The target is a bacterial protein containing a gamma-butyrobetaine hydroxylase-like N-terminal domain. Its site is a surface made mostly of beta strands, and the binder is a nanobody.

Target sequence: MKITTISIFMSDLAIAWDDQTSGVIELKKLRKLCPCAFCSGEKDVFGNVYKGKRTLSENSYRLLRFEKVGLYGIRLFWADGHHDGIYTYEMLKSLTENEN

Starting nanobody: QVQLQESGGGLVQAGGSLRLSCTTSGRTEDLFIVSWFRQAPGEEREFVGAILLIADKTDYADSVKGRFTISRDNAKNTFYLQMNSLKTEDTAVYYCAAIDLRVISWYNIYHYWGQGTQVTVSS

Here is the predicted structure of the unmutated complex.
Amino acid sequence: MKITTISIFMSDLAIAWDDQTSGVIELKKLRKLCPCAFCSGEKDVFGNVYKGKRTLSENSYRLLRFEKVGLYGIRLFWADGHHDGIYTYEMLKSLTENEN
Amino acid sequence: QVQLQESGGGLVQAGGSLRLSCTTSGRTEDLFIVSWFRQAPGEEREFVGAILLIADKTDYADSVKGRFTISRDNAKNTFYLQMNSLKTEDTAVYYCAAIDLRVISWYNIYHYWGQGTQVTVSS
Repeated sequence: MKITTISIFMSDLAIAWDDQTSGVIELKKLRKLCPCAFCSGEKDVFGNVYKGKRTLSENSYRLLRFEKVGLYGIRLFWADGHHDGIYTYEMLKSLTENEN
Repeated sequence: QVQLQESGGGLVQAGGSLRLSCTTSGRTEDLFIVSWFRQAPGEEREFVGAILLIADKTDYADSVKGRFTISRDNAKNTFYLQMNSLKTEDTAVYYCAAIDLRVISWYNIYHYWGQGTQVTVSS
């Protein structure tokens, strides 16, 4: 599956897919679910999950832009400088379907 | 396969109101975002406002918030820009533009544009 249209609209990321379905995902949700190692966590040798400490601000939820990554996803660039997360099309599609 | 036509422009005194229409035809069921832009002579085209159809949400440029409202009439395939408390700096050619679900549009590239309608606000 592929994205045909993608737009930052107020507090949402709006996405249309090549199967003619579409949906929105709240930007705050996208930031909270950032899949990078820092945001999603790293395990120590005892299995404890440690997430990087980050004080989130208003700018942490403001999306500046996005870029294609390969043929499978996008990278999101946030106003707080965070850009480590790569969101797969599968993840994005799942999130749009669960936003009803 | 979508056609857009603006209408309703004209001359109005400052403080007055005017309603623009953007009539859509063709495969209008596939519209995703409909937006209004304006361009004054010698200036770059600027965003005025937009409606995201799937969520029925509107967004506006700061310069027009509280004064301009976007609405739609699905039966007439028409989008409206209601402009209140008009100022002389609102003088411009106003365009409607659209993004279609079926046409690839990354980074808000609009593929469908109307011809524009002139709005002139006199003091």

Residues are numbered sequentially along each chain, not by an antibody scheme. All structures and outcomes here are model-based predictions, and none has been tested experimentally.

At the start, all three of the nanobody's binding loops (CDRs) meet the target. In CDR1, F32 lies against target T5, A14, I15, A16 and S22. CDR2 gathers around target F9, and its K57 forms a salt bridge with target D12. CDR3 hydrogen-bonds along the target strand from T4 to S7 and sets W106 against a largely hydrophobic patch. Each candidate is made from the current lead, the best design so far, and is compared with it.

The first candidate is L101K, and its predicted binding improves. In CDR3, the leucine makes a backbone hydrogen bond to target T4 and leans on target A16. Lysine keeps the bond and gives up the A16 contact. A charged side chain may suit a partly exposed position, but the contacts alone do not explain the gain. L101K is carried forward.

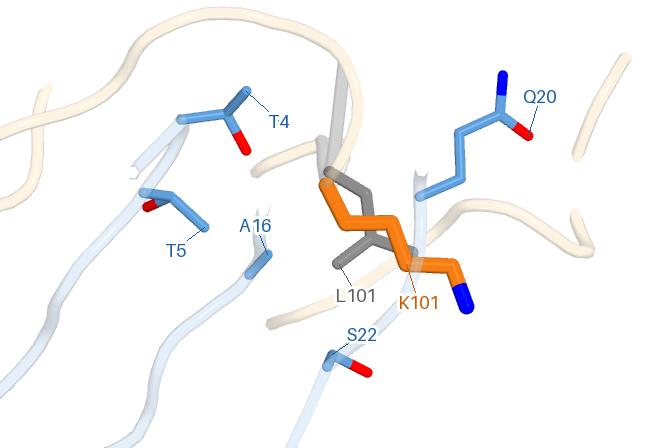
L101K near target T4, T5, A16, Q20 and S22, with the old side chain in gray, the new one in orange and target residues in blue. These views use one predicted model apiece and draw its polar contacts as dashes; some don't hold up in repeat predictions, and the text doesn't count them.

After A50V, the nanobody is expected to bind far more loosely. Both alanine and valine at this CDR2 position touch target F9, but with valine, binder D59 loses its contact with F9 and binder S105 loses its backbone bond to target I6. The extra methyl groups probably crowd a tight spot and shift the binder enough to disturb CDR3. A50 stays.

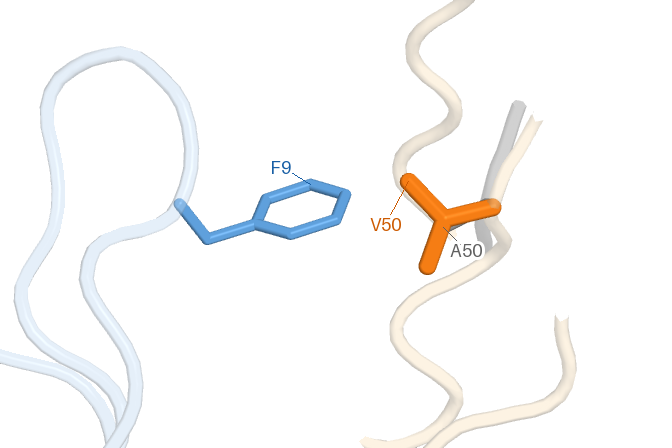
A50V beside target F9.

F32I, compared with the current lead, is predicted to reduce affinity. The phenylalanine ring spans target T5, A14, I15, A16 and S22, whereas isoleucine reaches only T5. New contacts from binder A55 to target V24 and from binder K101 to target Q20 do not compensate. Hydrophobicity without reach seems insufficient here, and the edit is dropped.

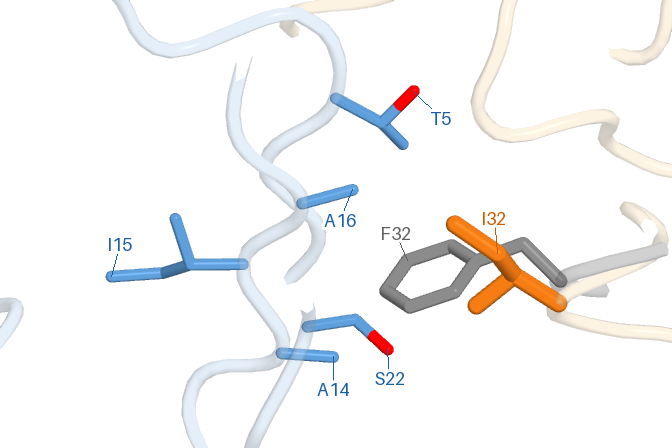
F32I with target T5, A14, I15, A16 and S22.

The computed affinity of the W106S candidate declines relative to the current lead. This CDR3 tryptophan rests against target I3, I6, F66, K68 and I74 and hydrogen-bonds to the backbone of I3. Serine only grazes F66, and neighboring binder S105 loses its backbone bond to target I6. The large ring likely both covers hydrophobic surface and steadies the loop, so W106 is worth keeping.

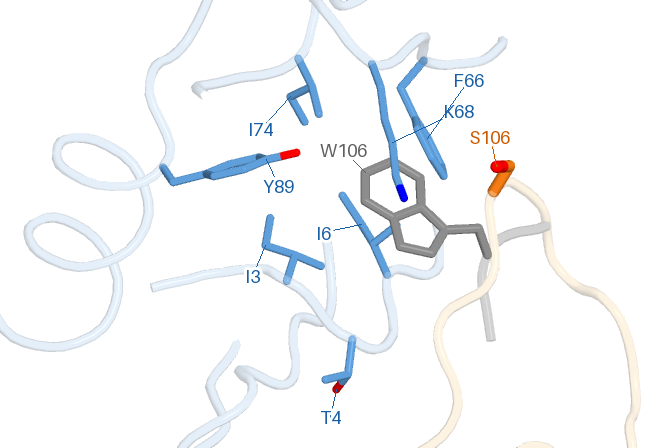
W106S among target I3, I6, F66, K68 and I74.

Following R102S, the target is predicted to be bound about as well as by the current lead. The CDR3 arginine lies along target Q20, which the shorter serine hardly reaches. That contact appears to contribute little, and with nothing gained the lead keeps R102.

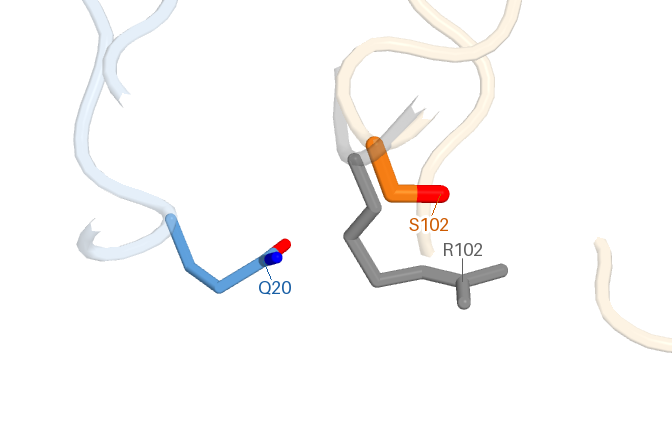
R102S next to target Q20.

When Y107G is introduced into the current lead, modelled binding improves. Tyrosine at this CDR3 position sits against target F66. Glycine gives up that contact, and its main chain instead hydrogen-bonds to the main chain of target I6. Glycine can adopt backbone angles that other residues find costly, which plausibly lets the loop pair more closely with the target strand. Y107G joins L101K in the lead.

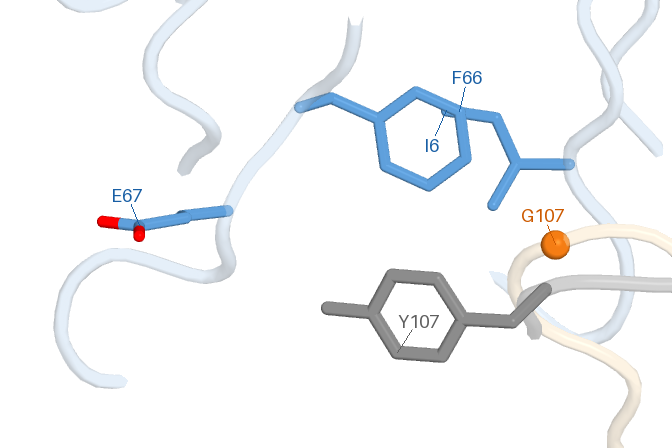
Y107G with target I6, F66 and E67.

Next comes I51L/L52G/G107S, whose predicted binding is much worse. In CDR2, position 51 only brushes target F9 either way, but L52G removes a side chain that nestles against target F9 and A14, and binder D59 also leaves F9. In CDR3, serine loses glycine's bond to target I6. Extra contacts from binder F32 and I54 bring no rescue. With two regions disturbed, the blame cannot be apportioned, and none of the edits is kept.

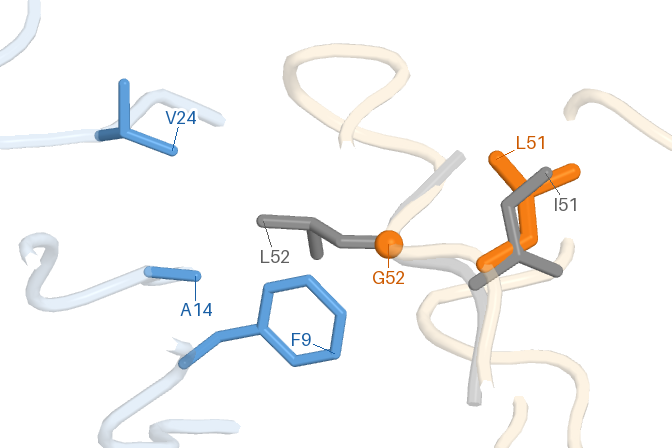
L52G and I51L near target F9, A14 and V24.

After K101M, the nanobody is expected to bind much as before. Methionine retains the backbone bond to target T4, adds one to T5 and touches A16 and Q20, while binder I54 picks up target V24. A richer set of contacts thus need not mean a better design. The lead keeps K101.

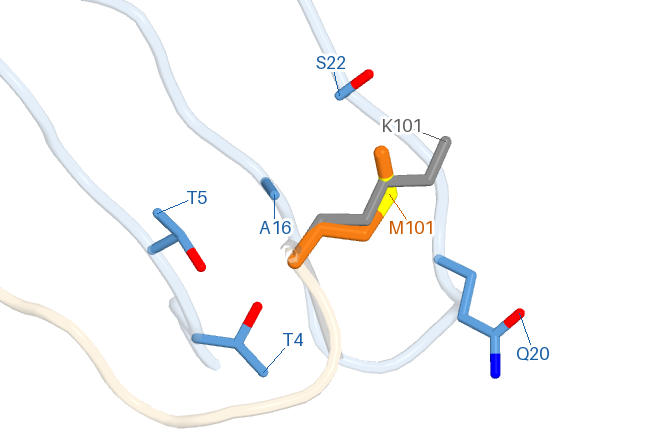
K101M with target T4, T5, A16, Q20 and S22.

T28I/F32M/H111N is predicted to preserve the current lead's affinity. Binder positions 28 in CDR1 and 111 in CDR3 have no lasting contact with the target before or after. Methionine at 32 covers target T5, A14, I15 and A16 just as phenylalanine does, suggesting that a long, flexible side chain can stand in for the ring. That edit is not tested alone, however, and new contacts also appear at binder I33, I54 and G107. The lead is unchanged.

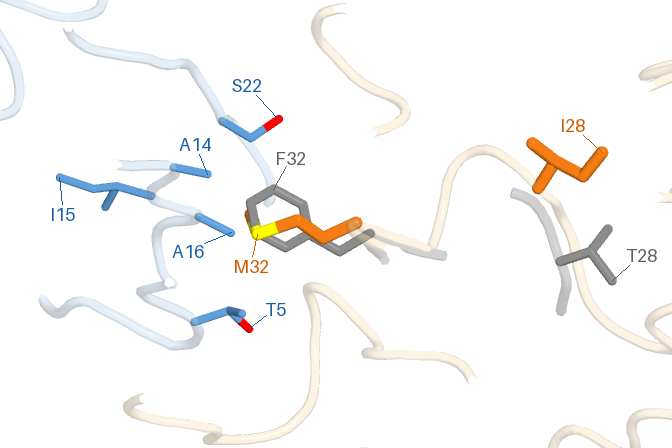
F32M and T28I, shown with target T5, A14, I15, A16 and S22.

For W106F, computed affinity falls below that of the current lead. Phenylalanine still meets target I3, I6, F66 and K68, but it no longer reaches I74, and the hydrogen bond to the I3 backbone is gone. This fits a patch that uses both the size of tryptophan and its ring NH, a donor that phenylalanine lacks. W106 remains.

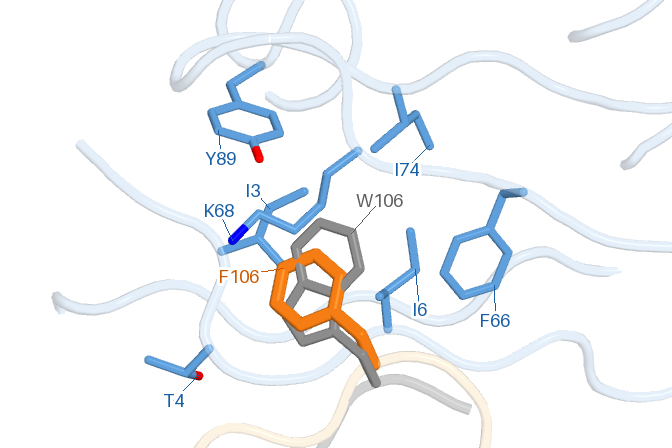
W106F among target I3, I6, F66, K68 and I74.

With F32L, the target is predicted to be bound less well than by the current lead. Like isoleucine, leucine holds on to target T5 and loses A14, I15 and A16. Binder I33 gains target F9 and binder I54 gains target V24, without making up the difference. Both branched side chains seem too short to span this surface, and F32 is retained.

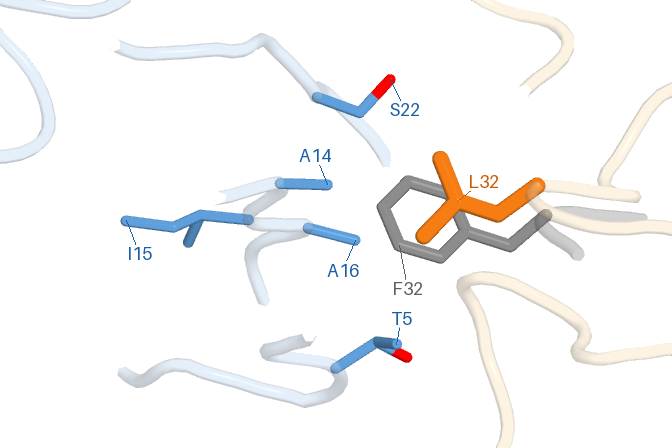
F32L with target T5, A14, I15, A16 and S22.

When F32S/V103L/W106M is introduced, modelled binding declines. Serine at 32 has no stable hold on the target, and leucine at 103 in CDR3 lacks valine's backbone bond to target T5. Methionine at 106 keeps target I3, I6 and F66 but loses K68, I74 and the hydrogen bond to I3. The loss of both aromatic rings is a likely cause, although the effects are not separated. The candidate is set aside.

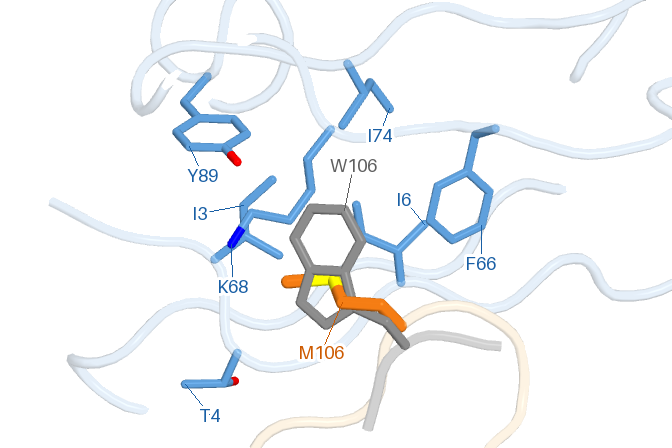
W106M among target I3, I6, F66, K68 and I74.

The next candidate is K101V/I104D/G107N, and its predicted binding worsens. All three edits lie in CDR3. Valine keeps the backbone bond to target T4 and adds contact with A16. Aspartate replaces a glancing contact with target T4 by a salt bridge to target K2, while asparagine loses glycine's bond to target I6. An exposed salt bridge competes with water and may not repay that loss, though no edit is isolated here. None is carried forward.

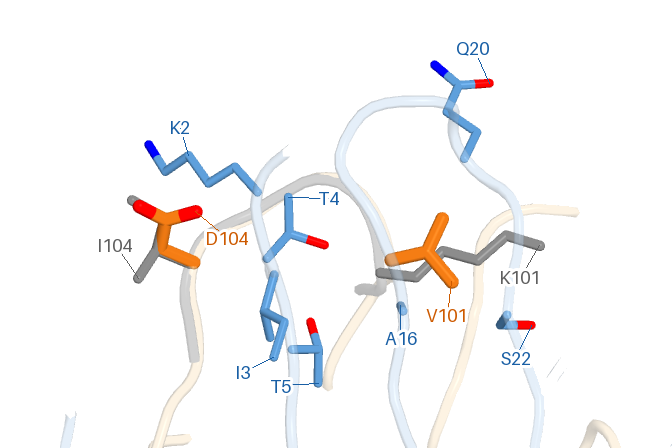
K101V and I104D with target residues including K2, T4, T5 and A16.

After G107W, the nanobody is expected to bind far more weakly. The main-chain bond to target I6 disappears, and the bulky ring makes only faint contact with target F66. A new contact between binder K57 and target F9 does not offset this. Tryptophan suits position 106, yet one residue along it probably keeps the loop from settling against the strand. G107 stays.

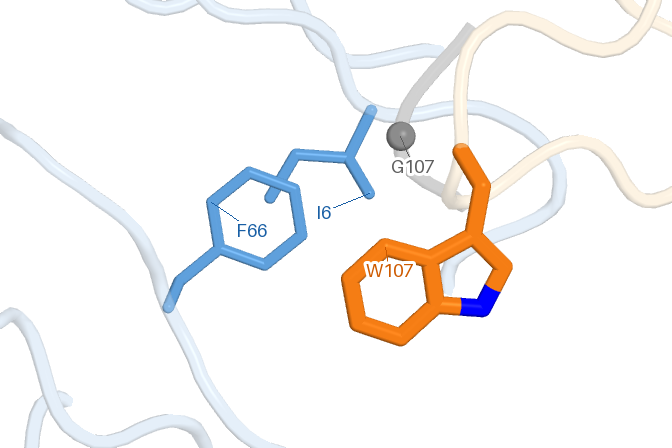
G107W beside target I6 and F66.

A50Y/I54S/R102N is predicted to reduce affinity sharply against the current lead. Tyrosine touches target F9 and hydrogen-bonds to target D12, but binder L52 comes away from F9 and A14, and binder D59 from F9. Serine at 54 loosens CDR2's contact with target S22 and G23, and asparagine at 102 scarcely meets target Q20. Binder I33 and F47 now reach F9, but the disruption echoes A50V and suggests crowding as one cause. The edits are discarded.

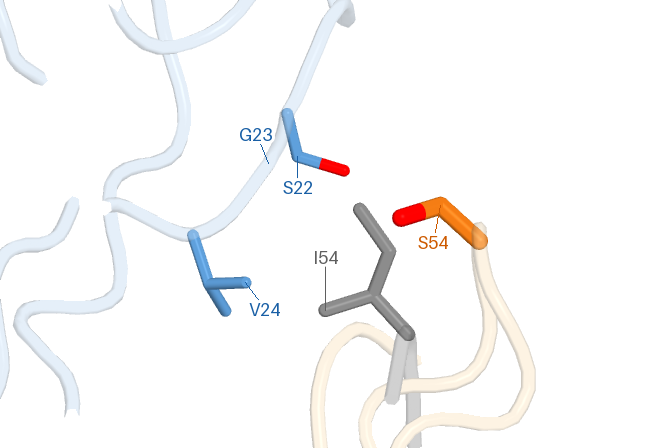
I54S near target S22, G23 and V24.

The computed affinity of G107R is lower than the current lead's. Arginine finds no consistent partner on the target, and the main-chain bond to target I6 is lost again. Every replacement for glycine so far lacks this bond, which supports the idea that backbone geometry matters most at 107. The lead keeps its glycine.

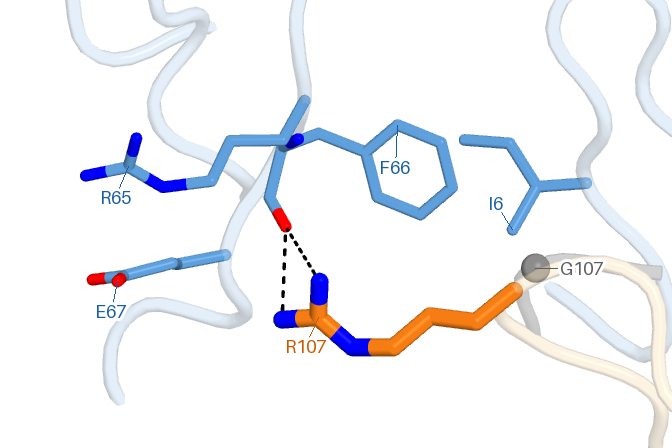
G107R with target I6, R65, F66 and E67.

Following I33N/T58V/V103L, the target is predicted to be bound better than by the current lead. In CDR1, asparagine gives up isoleucine's slight contact with target S7 and F9. Position 58 in CDR2 still just skims target F9 and M10, and leucine at 103 this time keeps the backbone bond to target T5. Elsewhere, binder I54, A55 and K57 gain contacts with target A14, V24 and F9 respectively, while binder N108 loses its hydrogen bond to target S7. A closer seating of CDR2 may explain the gain, but no single edit can be credited. All three are carried forward.

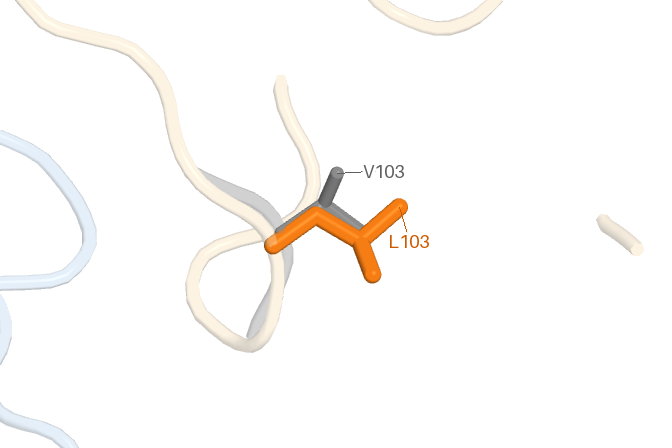
V103L, with no target residue close enough to be drawn.

When F32S/R102T/S105R is introduced into the current lead, predicted binding falls steeply. In the lead, F32 covers target T5, A14, I15 and A16, R102 touches target Q20, and S105 pairs its backbone with target T4 and I6. The edited nanobody cannot be placed reliably on the target, so there are no new contacts to interpret. Removing the ring while disturbing the strand pairing is a plausible cause, and the lead stands.

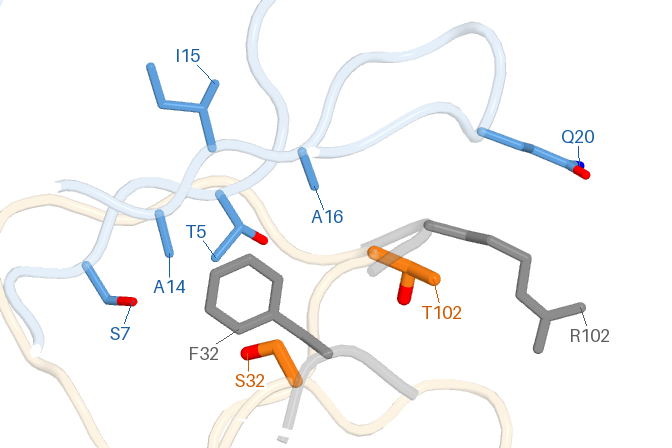
F32S and R102T with target T5, S7, A14, I15, A16 and Q20.

The best design overall carries I33N/T58V/L101K/V103L/Y107G. It is predicted to bind far better than the starting nanobody, and its interface is modelled with confidence.

Final nanobody: QVQLQESGGGLVQAGGSLRLSCTTSGRTEDLFNVSWFRQAPGEEREFVGAILLIADKVDYADSVKGRFTISRDNAKNTFYLQMNSLKTEDTAVYYCAAIDKRLISWGNIYHYWGQGTQVTVSS

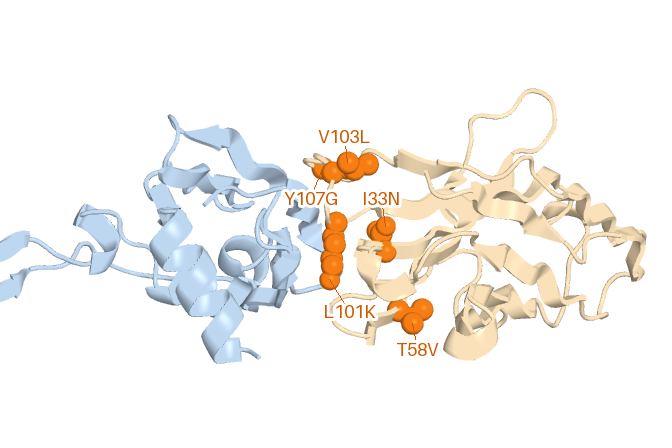
The whole final complex, with the target in pale blue, the binder in pale orange and the side chains that differ from the start as orange spheres.

The predictions favor a binder whose CDR3 backbone runs along target T4 to I6, hydrogen-bonding through positions 101, 103, 105 and 107, with glycine at 107. They also favor two large hydrophobic side chains. Tryptophan at 106 covers the patch formed by target I3, I6, F66, K68 and I74, and phenylalanine at 32, or possibly methionine, reaches from target T5 to A14, I15 and A16. Around target F9, the favored designs keep a small alanine at binder position 50, with L52, I54, K57 and D59 completing the CDR2 surface. There is more freedom at binder position 101, where lysine and methionine fare alike, and at 102, which tolerates serine.

The things to avoid are added bulk at 50, shorter or branched side chains at 32, smaller residues at 106 and a side chain at 107. In these models, contacts gained elsewhere do not make up for disturbing those positions.